The target is a DUF4258 domain-containing protein.

Target sequence: MTSDKILEQVREAAAKRLLFLPHTIGQMSRGDRMMTTTEIETVVMTGELIESYPEDVRGQSCLILGFGENSRPIHVVCAPKDEYLAIITAYLPDPSKWSSNFRRRR

Starting minibinder sequence: MTLEDVLKMKEEVSKLFIKGGPTDFVITIYRKGSEWAFILRIEGRPAFEIFLEKDGDNVLLFYDSKKISPDVLNQ

In silico complex, binder last:
């Protein structure tokens, strides 16, 4: 599946509803993060595809870069399904591990 | 989906926050129409409202912005 096609599938699935894994909820709610479901929705609806994982055992998944409150960078790993977008993980990208624009691994 | 299923999910989510999560969180479970949902508050603020849906033996956690009350998101 091409990267353009997976992003279209992400948008289509996200427009239906989002499925959050329980561990993702826990990670988003860390006191040093405090990411909201609204921020995640914005990232997957408007963000940029930066990596694809076609061989993911959970099905095809990808990494989306977007920006939340106060323009903070947010990375979301998600997998589009027929009736929802699965939110596999979300985090604030570590600048020691990612380029200054958060699009490339260091 | 039964109240027992919802209480089990609340317990599972609470365990995630105990390990490395915030020290001041509250999970409130309630009925919204014919559905069950919970709201998570961290440091006294609402973080999100999640709808619960049973899938066999599992309970799925859905965010659906079309169902979310603006007052919940602004509290």

All structures and changes in binding described here are computed predictions, not measurements.

## Design 1: Position 16

The mutation is Leu16 to Glu, and predicted binding is greatly improved relative to the starting design. In the binder's first helix, Leu16 rests against target Pro22. Glutamate keeps that contact and also reaches target His23, while binder Met9 settles against the same proline. A carboxylate is plausibly a better neighbour for histidine than a hydrocarbon is. This variant becomes the working design.

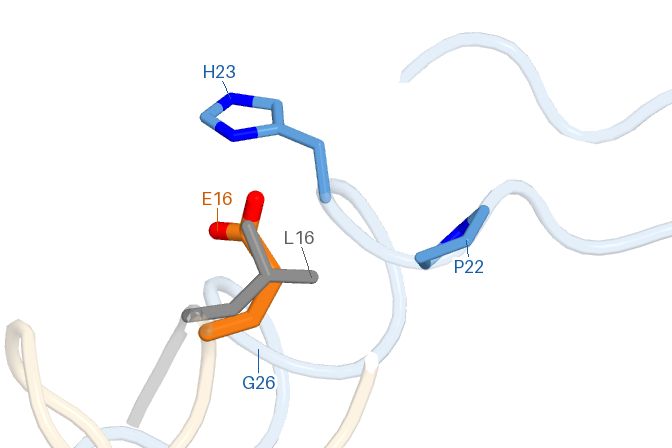
Leu16 to Glu beside target Pro22, His23 and Gly26, with the old side chain gray, the new one orange and target residues blue. In every panel, a dashed line is a polar contact in that particular model; some don't hold up in repeat predictions, and the text doesn't count them.

## Design 2: Positions 21, 45, 63 and 65

With Gly21 to Ser, Arg45 to Gln, Tyr63 to Met and Ser65 to His, the binder is predicted to associate far less readily than the working design. Gln45 loses arginine's salt bridge to target Glu69 and its contact with Met34. Met63 keeps a backbone hydrogen bond to target Leu18 but no longer packs against it, and binder Lys66 releases the backbone of target Ala15 and Lys16. Any of these losses could contribute.

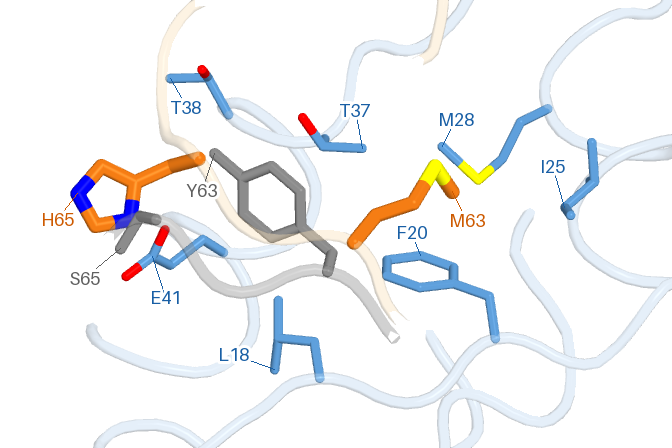
Tyr63 to Met and Ser65 to His, near target Leu18, Phe20, Met28, Thr37 and Glu41.

## Design 3: Position 12

For Glu12 to Ile, the computed result is much weaker binding. This first-helix glutamate only grazes target Pro22. Isoleucine makes no lasting contact, and binder Met9 leaves that proline, although packing is gained elsewhere. The contacts do not readily explain so large a loss.

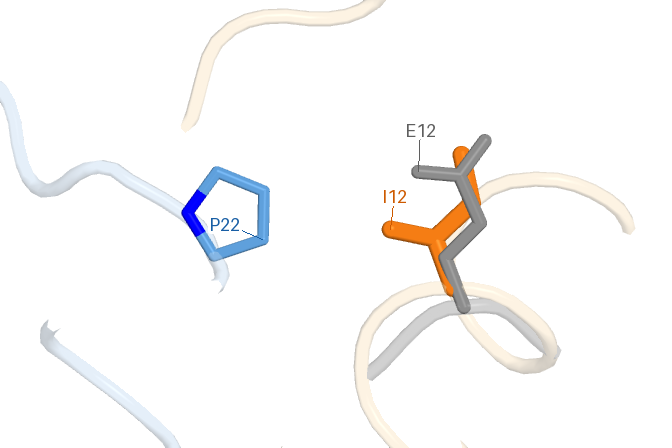
Glu12 to Ile, shown with target Pro22.

## Design 4: Position 53

Take Glu53 to Trp, which badly hurts predicted binding. From the binder's third strand, Glu53 forms a salt bridge with target Arg17. Tryptophan lies against target Arg17 and Leu19 but offers no negative charge. Added surface appears to be a poor substitute for the charge pair, and Glu53 stays.

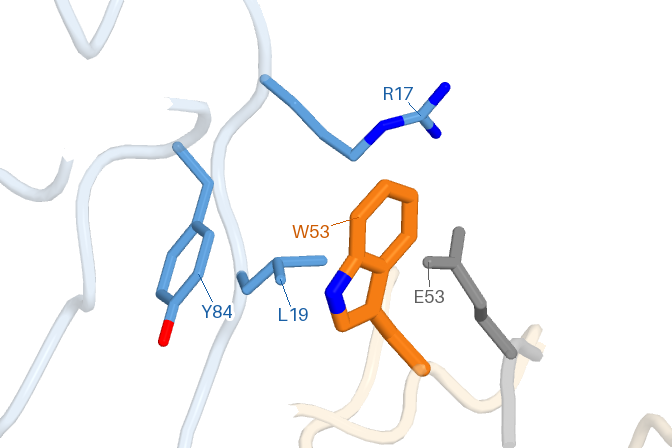
Glu53 to Trp beside target Arg17, Leu19 and Tyr84.

## Design 5: Position 9

Consider Met9 to Arg, which is expected to worsen binding sharply. Both side chains reach from the first helix to target Pro22, so no lost contact accounts for the result. One possibility is that the nonpolar proline ring is better covered by methionine than by a charged group that prefers water.

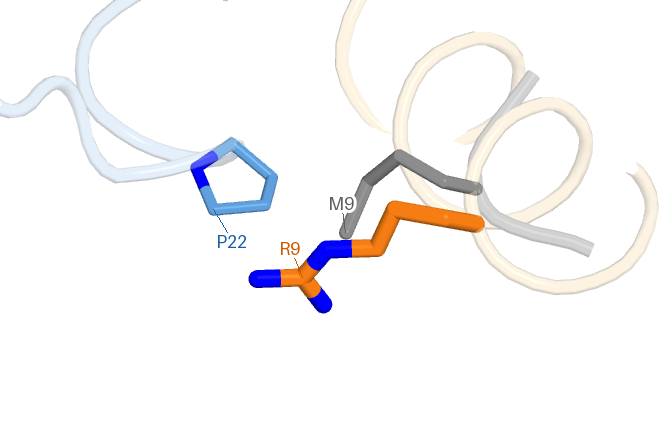
Met9 to Arg next to target Pro22.

## Design 6: Positions 9, 13, 17 and 42

Combining Met9 to Ser, Val13 to Ile, Phe17 to Asp and Ile42 to Val produces far looser predicted binding than the working design. The binder can no longer be placed reliably, so its new contacts are unknown. Previously, Met9 covered target Pro22, Phe17 covered target Ile25, Gly26 and Ser29, and Ile42 met target Met34. Stripping away this much nonpolar surface is a likely cause.

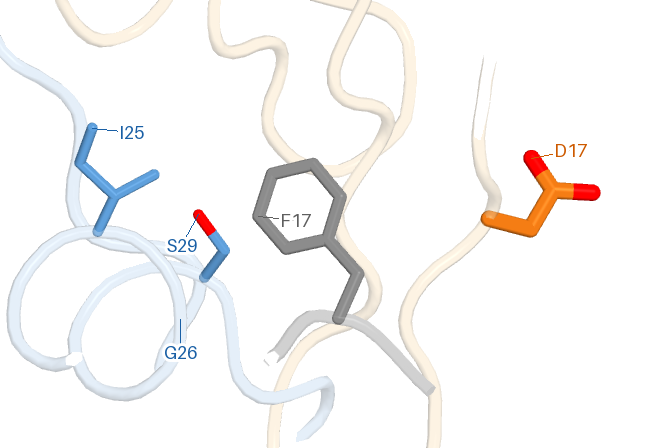
Phe17 to Asp, with the variant overlaid on the earlier pose, near target Ile25, Gly26 and Ser29.

## Design 7: Position 17

With Phe17 to Val alone, predicted binding is greatly weakened relative to the working design. No dependable arrangement of the complex emerges. Valine may be too short to reach the target helix at Ile25, Gly26 and Ser29, where the ring lay. It also branches at the beta carbon, which is generally unfavorable within a helix.

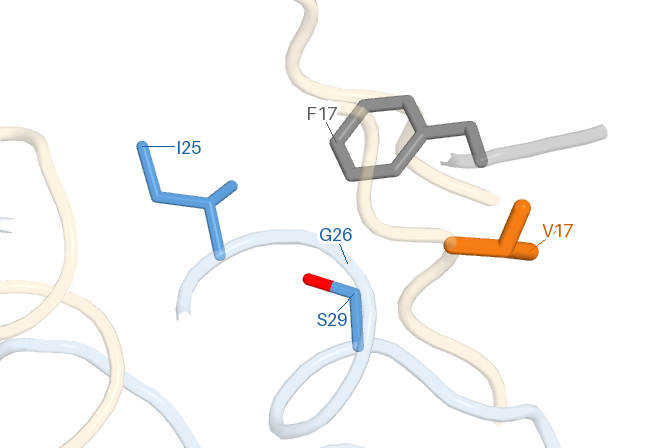
Phe17 to Val, superimposed on the earlier pose, with target Ile25, Gly26 and Ser29.

## Design 8: Positions 45 and 63

The variant carrying Arg45 to Phe and Tyr63 to Pro is modelled as associating far less readily, and its placement is uncertain. Tyr63, in the fourth strand, makes a backbone hydrogen bond to target Leu18 and nestles against Leu18, Phe20 and Thr37. Proline lacks an amide hydrogen and probably disrupts this strand pairing, though losing the binder's Arg45 contacts may also matter.

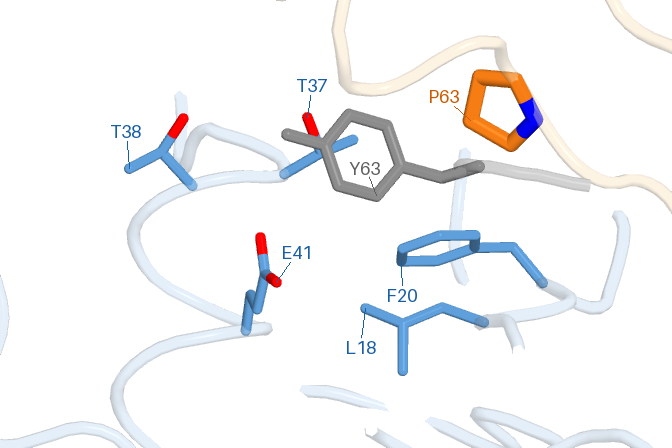
Tyr63 to Pro among target Leu18, Phe20, Thr37, Thr38 and Glu41.

## Design 9: Positions 13, 16, 21 and 61

For Val13 to Leu, Glu16 to His, Gly21 to His and Leu61 to Ile, the calculation gives much weaker binding. It yields no trustworthy complex. Binder residues 13, 16 and 61 all border target Pro22 in the working design, and Leu61 pairs with the backbone of target Phe20. Reshaping them together may spoil the fit, but no single mutation can be blamed.

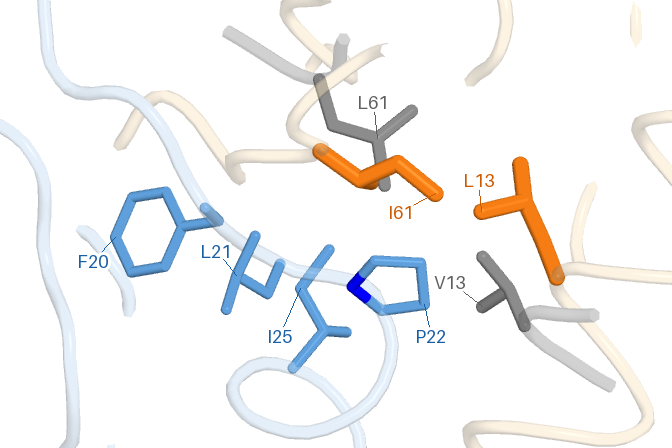
Leu61 to Ile and Val13 to Leu, overlaid on the earlier pose, with target Phe20, Leu21, Pro22 and Ile25.

## Design 10: Positions 17 and 49

Now take Phe17 to Leu with Glu49 to Val, a pair that helps predicted binding. Leu17 only brushes target Ile25, Gly26 and Ser29, and binder position 49 has no stable contact before or after. The gains appear in the third strand, where Arg45 and Pro46 meet target Thr36 and Phe48 meets target Phe20. Leucine, longer and better suited to a helix than valine, may preserve the local structure while letting the strand settle, although its effect is not isolated. Both mutations enter the working design.

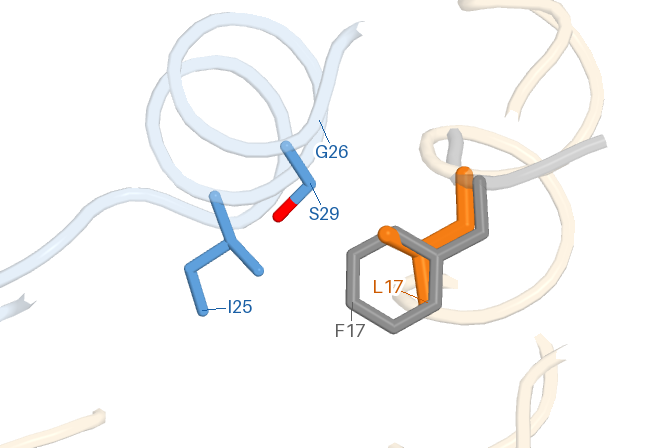
Phe17 to Leu facing target Ile25, Gly26 and Ser29.

## Design 11: Positions 43 and 46

Consider Glu43 to Asn with Pro46 to Ile, which leaves predicted binding about where it was. Loop residue 43 still skims target Met34, while Ile46 touches target Thr36 more lightly than proline did. Binder Ala47 gains a backbone hydrogen bond to target Thr37, but Arg45 loses its bonds to target Ser29 and Met35. The changes may cancel, and neither mutation is kept.

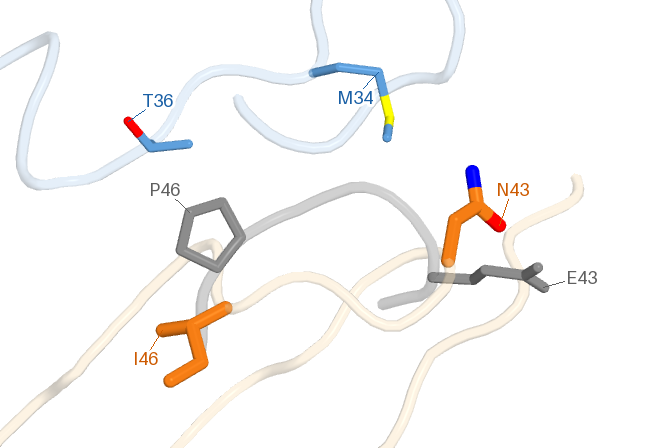
Pro46 to Ile and Glu43 to Asn beside target Met34 and Thr36.

## Design 12: Positions 13, 42, 45 and 63

Introducing Val13 to Trp, Ile42 to Trp, Arg45 to Phe and Tyr63 to Asn produces far looser modelled binding than the working design. The binding geometry is unresolved. Asparagine is unlikely to replace the tyrosine ring against target Leu18, Phe20 and Thr37, and phenylalanine cannot supply arginine's side-chain hydrogen bonds. The bulky tryptophans may add crowding.

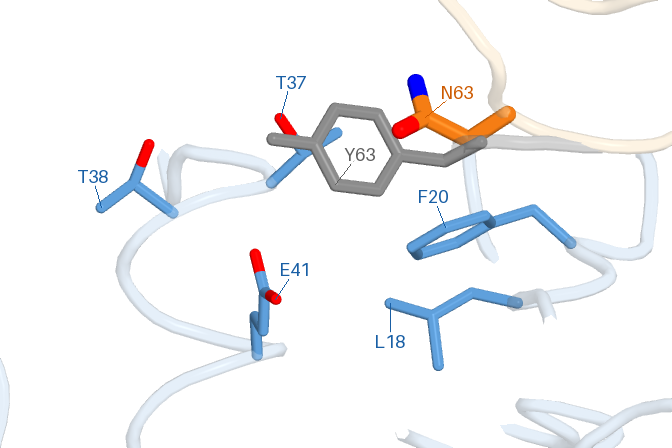
Tyr63 to Asn with target Leu18, Phe20, Thr37, Thr38 and Glu41.

## Design 13: Position 40

The mutation is Leu40 to Ile, and predicted binding is essentially unchanged. From the second strand, leucine lightly touches target Ile25 and Ser29, whereas its isomer grazes only Ile25. So marginal a contact seems to tolerate either shape. The working design retains leucine.

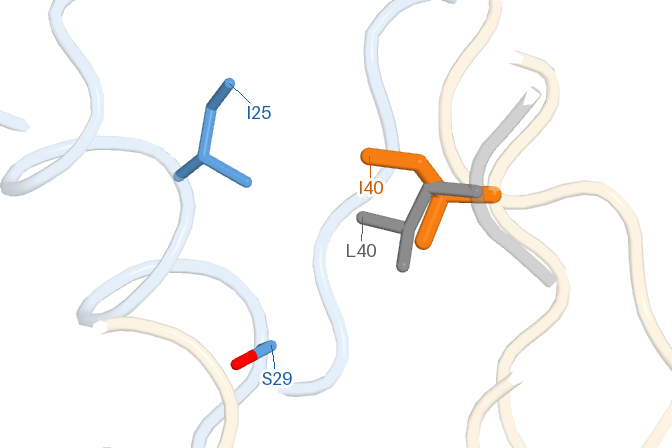
Leu40 to Ile near target Ile25 and Ser29.

## Design 14: Positions 13, 16, 22 and 46

A binder bearing Val13 to Arg, Glu16 to Leu, Pro22 to His and Pro46 to Leu is expected to associate much less readily. It shifts on the target, leaving its residues 13, 16 and 22 without stable contacts and drawing Met9 off target Pro22. The loss agrees with the earlier preference for Glu16 over leucine, though the other mutations may share responsibility.

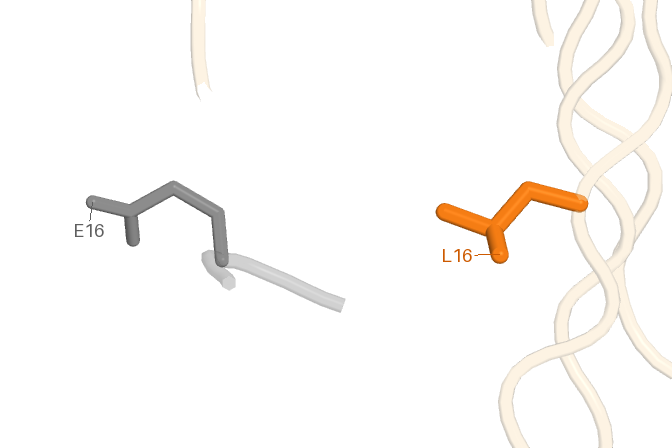
Glu16 to Leu, with the old binder overlaid on the new pose and no target residue near enough to draw.

## Design 15: Position 60

For Leu60 to Phe, computed binding is practically unaltered. Either side chain lies against target Leu19 from the fourth strand. Leucine apparently provides all the nonpolar surface this contact can use, and it stays.

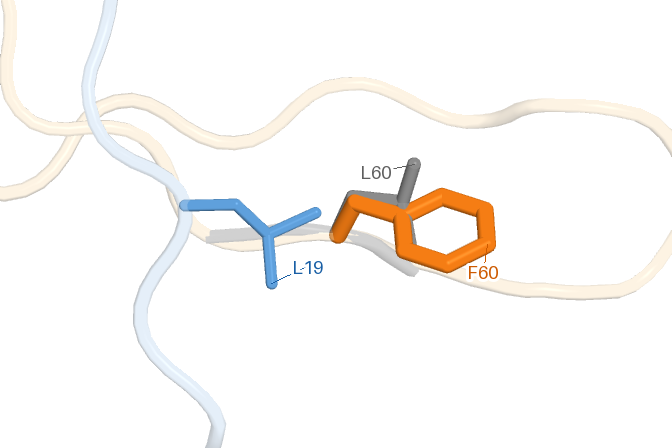
Leu60 to Phe against target Leu19.

## Design 16: Positions 13, 16, 22 and 50

Turn to Val13 to Tyr, Glu16 to Thr, Pro22 to Tyr and Ile50 to Trp, which together scarcely change predicted binding. Tyr13 and Thr16 meet target Ile25, Tyr22 reaches target Ser29 and Met34, and Trp50 spreads over target Phe20, Ile25, Met28 and Thr37. However, binder residues 9 and 16 give up target Pro22, and the latter also leaves His23. The new packing may merely offset such losses, and the set is not adopted.

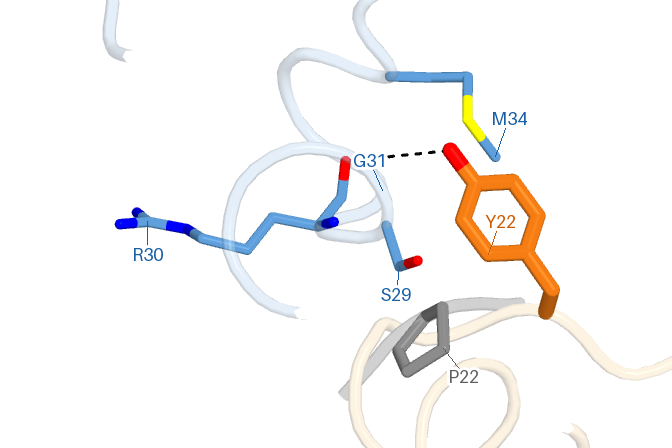
Binder Pro22 to Tyr beside target Ser29, Arg30, Gly31 and Met34.

## Design 17: Positions 20, 40, 50 and 72

Consider Gly20 to Ala, Leu40 to Ile, Ile50 to Leu and Val72 to Ile, which jointly improve predicted binding. Ala20, in the first helix, rests on target Gly26. In the third strand, Leu50 fits against target Phe20 and Ile25, where isoleucine only grazed Ile25, and nearby Ala47 gains a backbone hydrogen bond to target Thr37. Binder Ile40 was neutral alone and Ile72 makes no lasting target contact, so positions 20 and 50 are plausible but unproven contributors. All four mutations join the working design.

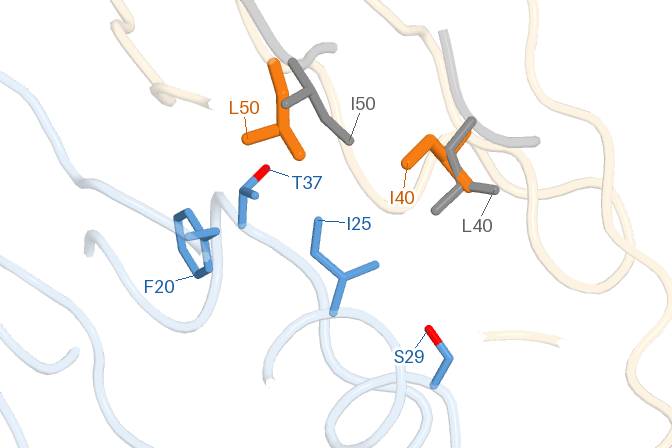
Ile50 to Leu and Leu40 to Ile with target Phe20, Ile25, Ser29 and Thr37.

## Design 18: Positions 45 and 61

Arg45 to His with Leu61 to Met produces predicted binding roughly equivalent to that of the working design. His45 trades the salt bridge to target Glu69 for contacts with Met34 and Thr36 and a hydrogen bond to the Met35 backbone. Met61 preserves the backbone bond to target Phe20 and adds contact with Leu21 and Pro22. Binder residues 42 and 43 lose target Met34, perhaps balancing the gains. Neither mutation is retained.

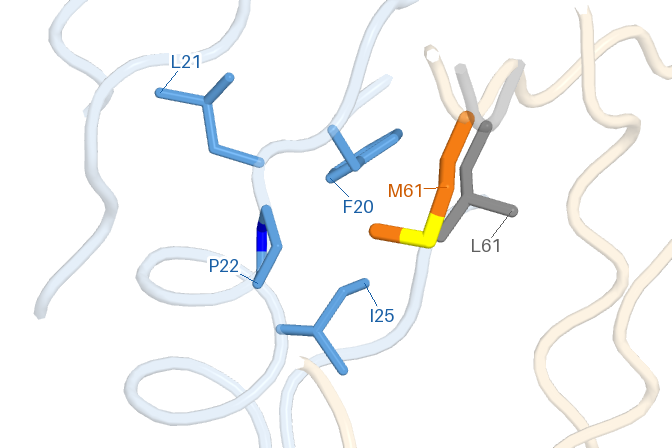
Leu61 to Met alongside target Phe20, Leu21, Pro22 and Ile25.

## Design 19: Positions 20, 24, 43 and 47

The mutations are Ala20 to Gly, Asp24 to Asn, Glu43 to Asn and Ala47 to Ser, and predicted binding is about unchanged. Ser47 keeps the hydrogen bonds to target Thr37, as expected for bonds made by the binder's main chain. Gly20 and Asn43 touch the target more lightly, and position 24 stays out of contact. The result suggests that Ala20 is not essential, but the working design stands.

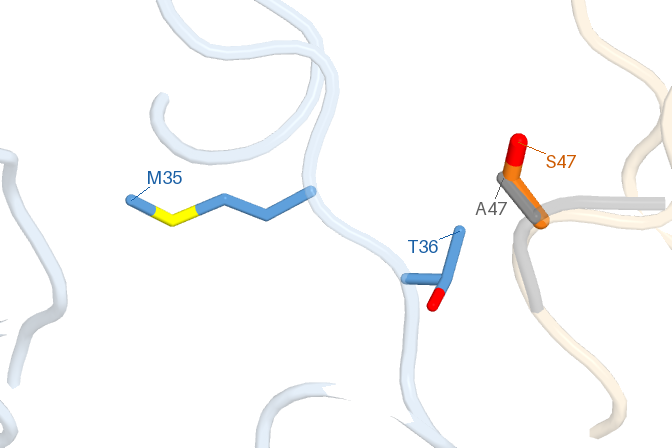
Ala47 to Ser near target Met35 and Thr36.

## What the predictions favor

The best overall is design 17, with far stronger predicted binding than the start. It carries Leu16 to Glu, Phe17 to Leu, Gly20 to Ala, Leu40 to Ile, Glu49 to Val, Ile50 to Leu and Val72 to Ile.

Final sequence: MTLEDVLKMKEEVSKELIKAGPTDFVITIYRKGSEWAFIIRIEGRPAFVLFLEKDGDNVLLFYDSKKISPDILNQ

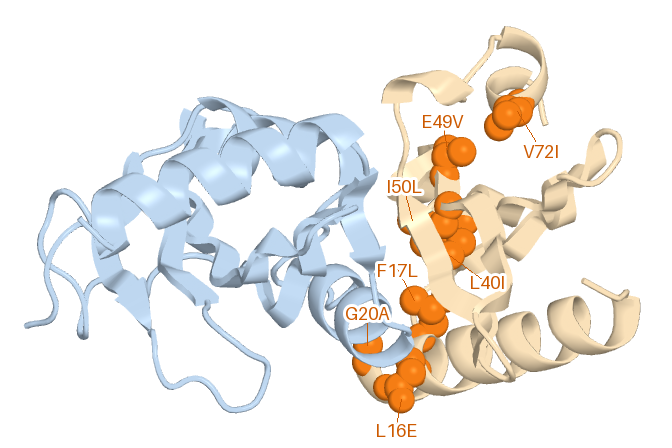
The final complex, with the target pale blue, the binder pale orange and side chains that differ from the start as orange spheres.

The predictions favor a binder whose fourth strand pairs, through residues 61 and 63, with the backbone of target Phe20 and Leu18. Nonpolar and aromatic side chains support this pairing: Leu60 and Phe62 cover target Leu19, while Tyr63 lies on target Leu18, Phe20 and Thr37 and hydrogen-bonds to Glu41. In the third strand, Phe48 and Leu50 cover target Ile25, and an acidic residue at 53 complements target Arg17. Loop residues Ser65 and Lys66 add hydrogen bonds.

In the binder's first helix, the favored combination is Met9 and Glu16 around target Pro22 and His23, with Glu12 retained and leucine or phenylalanine at 17. Binder positions 40 and 60 accept similar nonpolar residues, and 43, 45 and 47 show some latitude in combination. The predictions argue against arginine at 9, isoleucine at 12, valine at 17 and tryptophan at 53. They also disfavor every design that replaces Tyr63, although that change is never tested alone.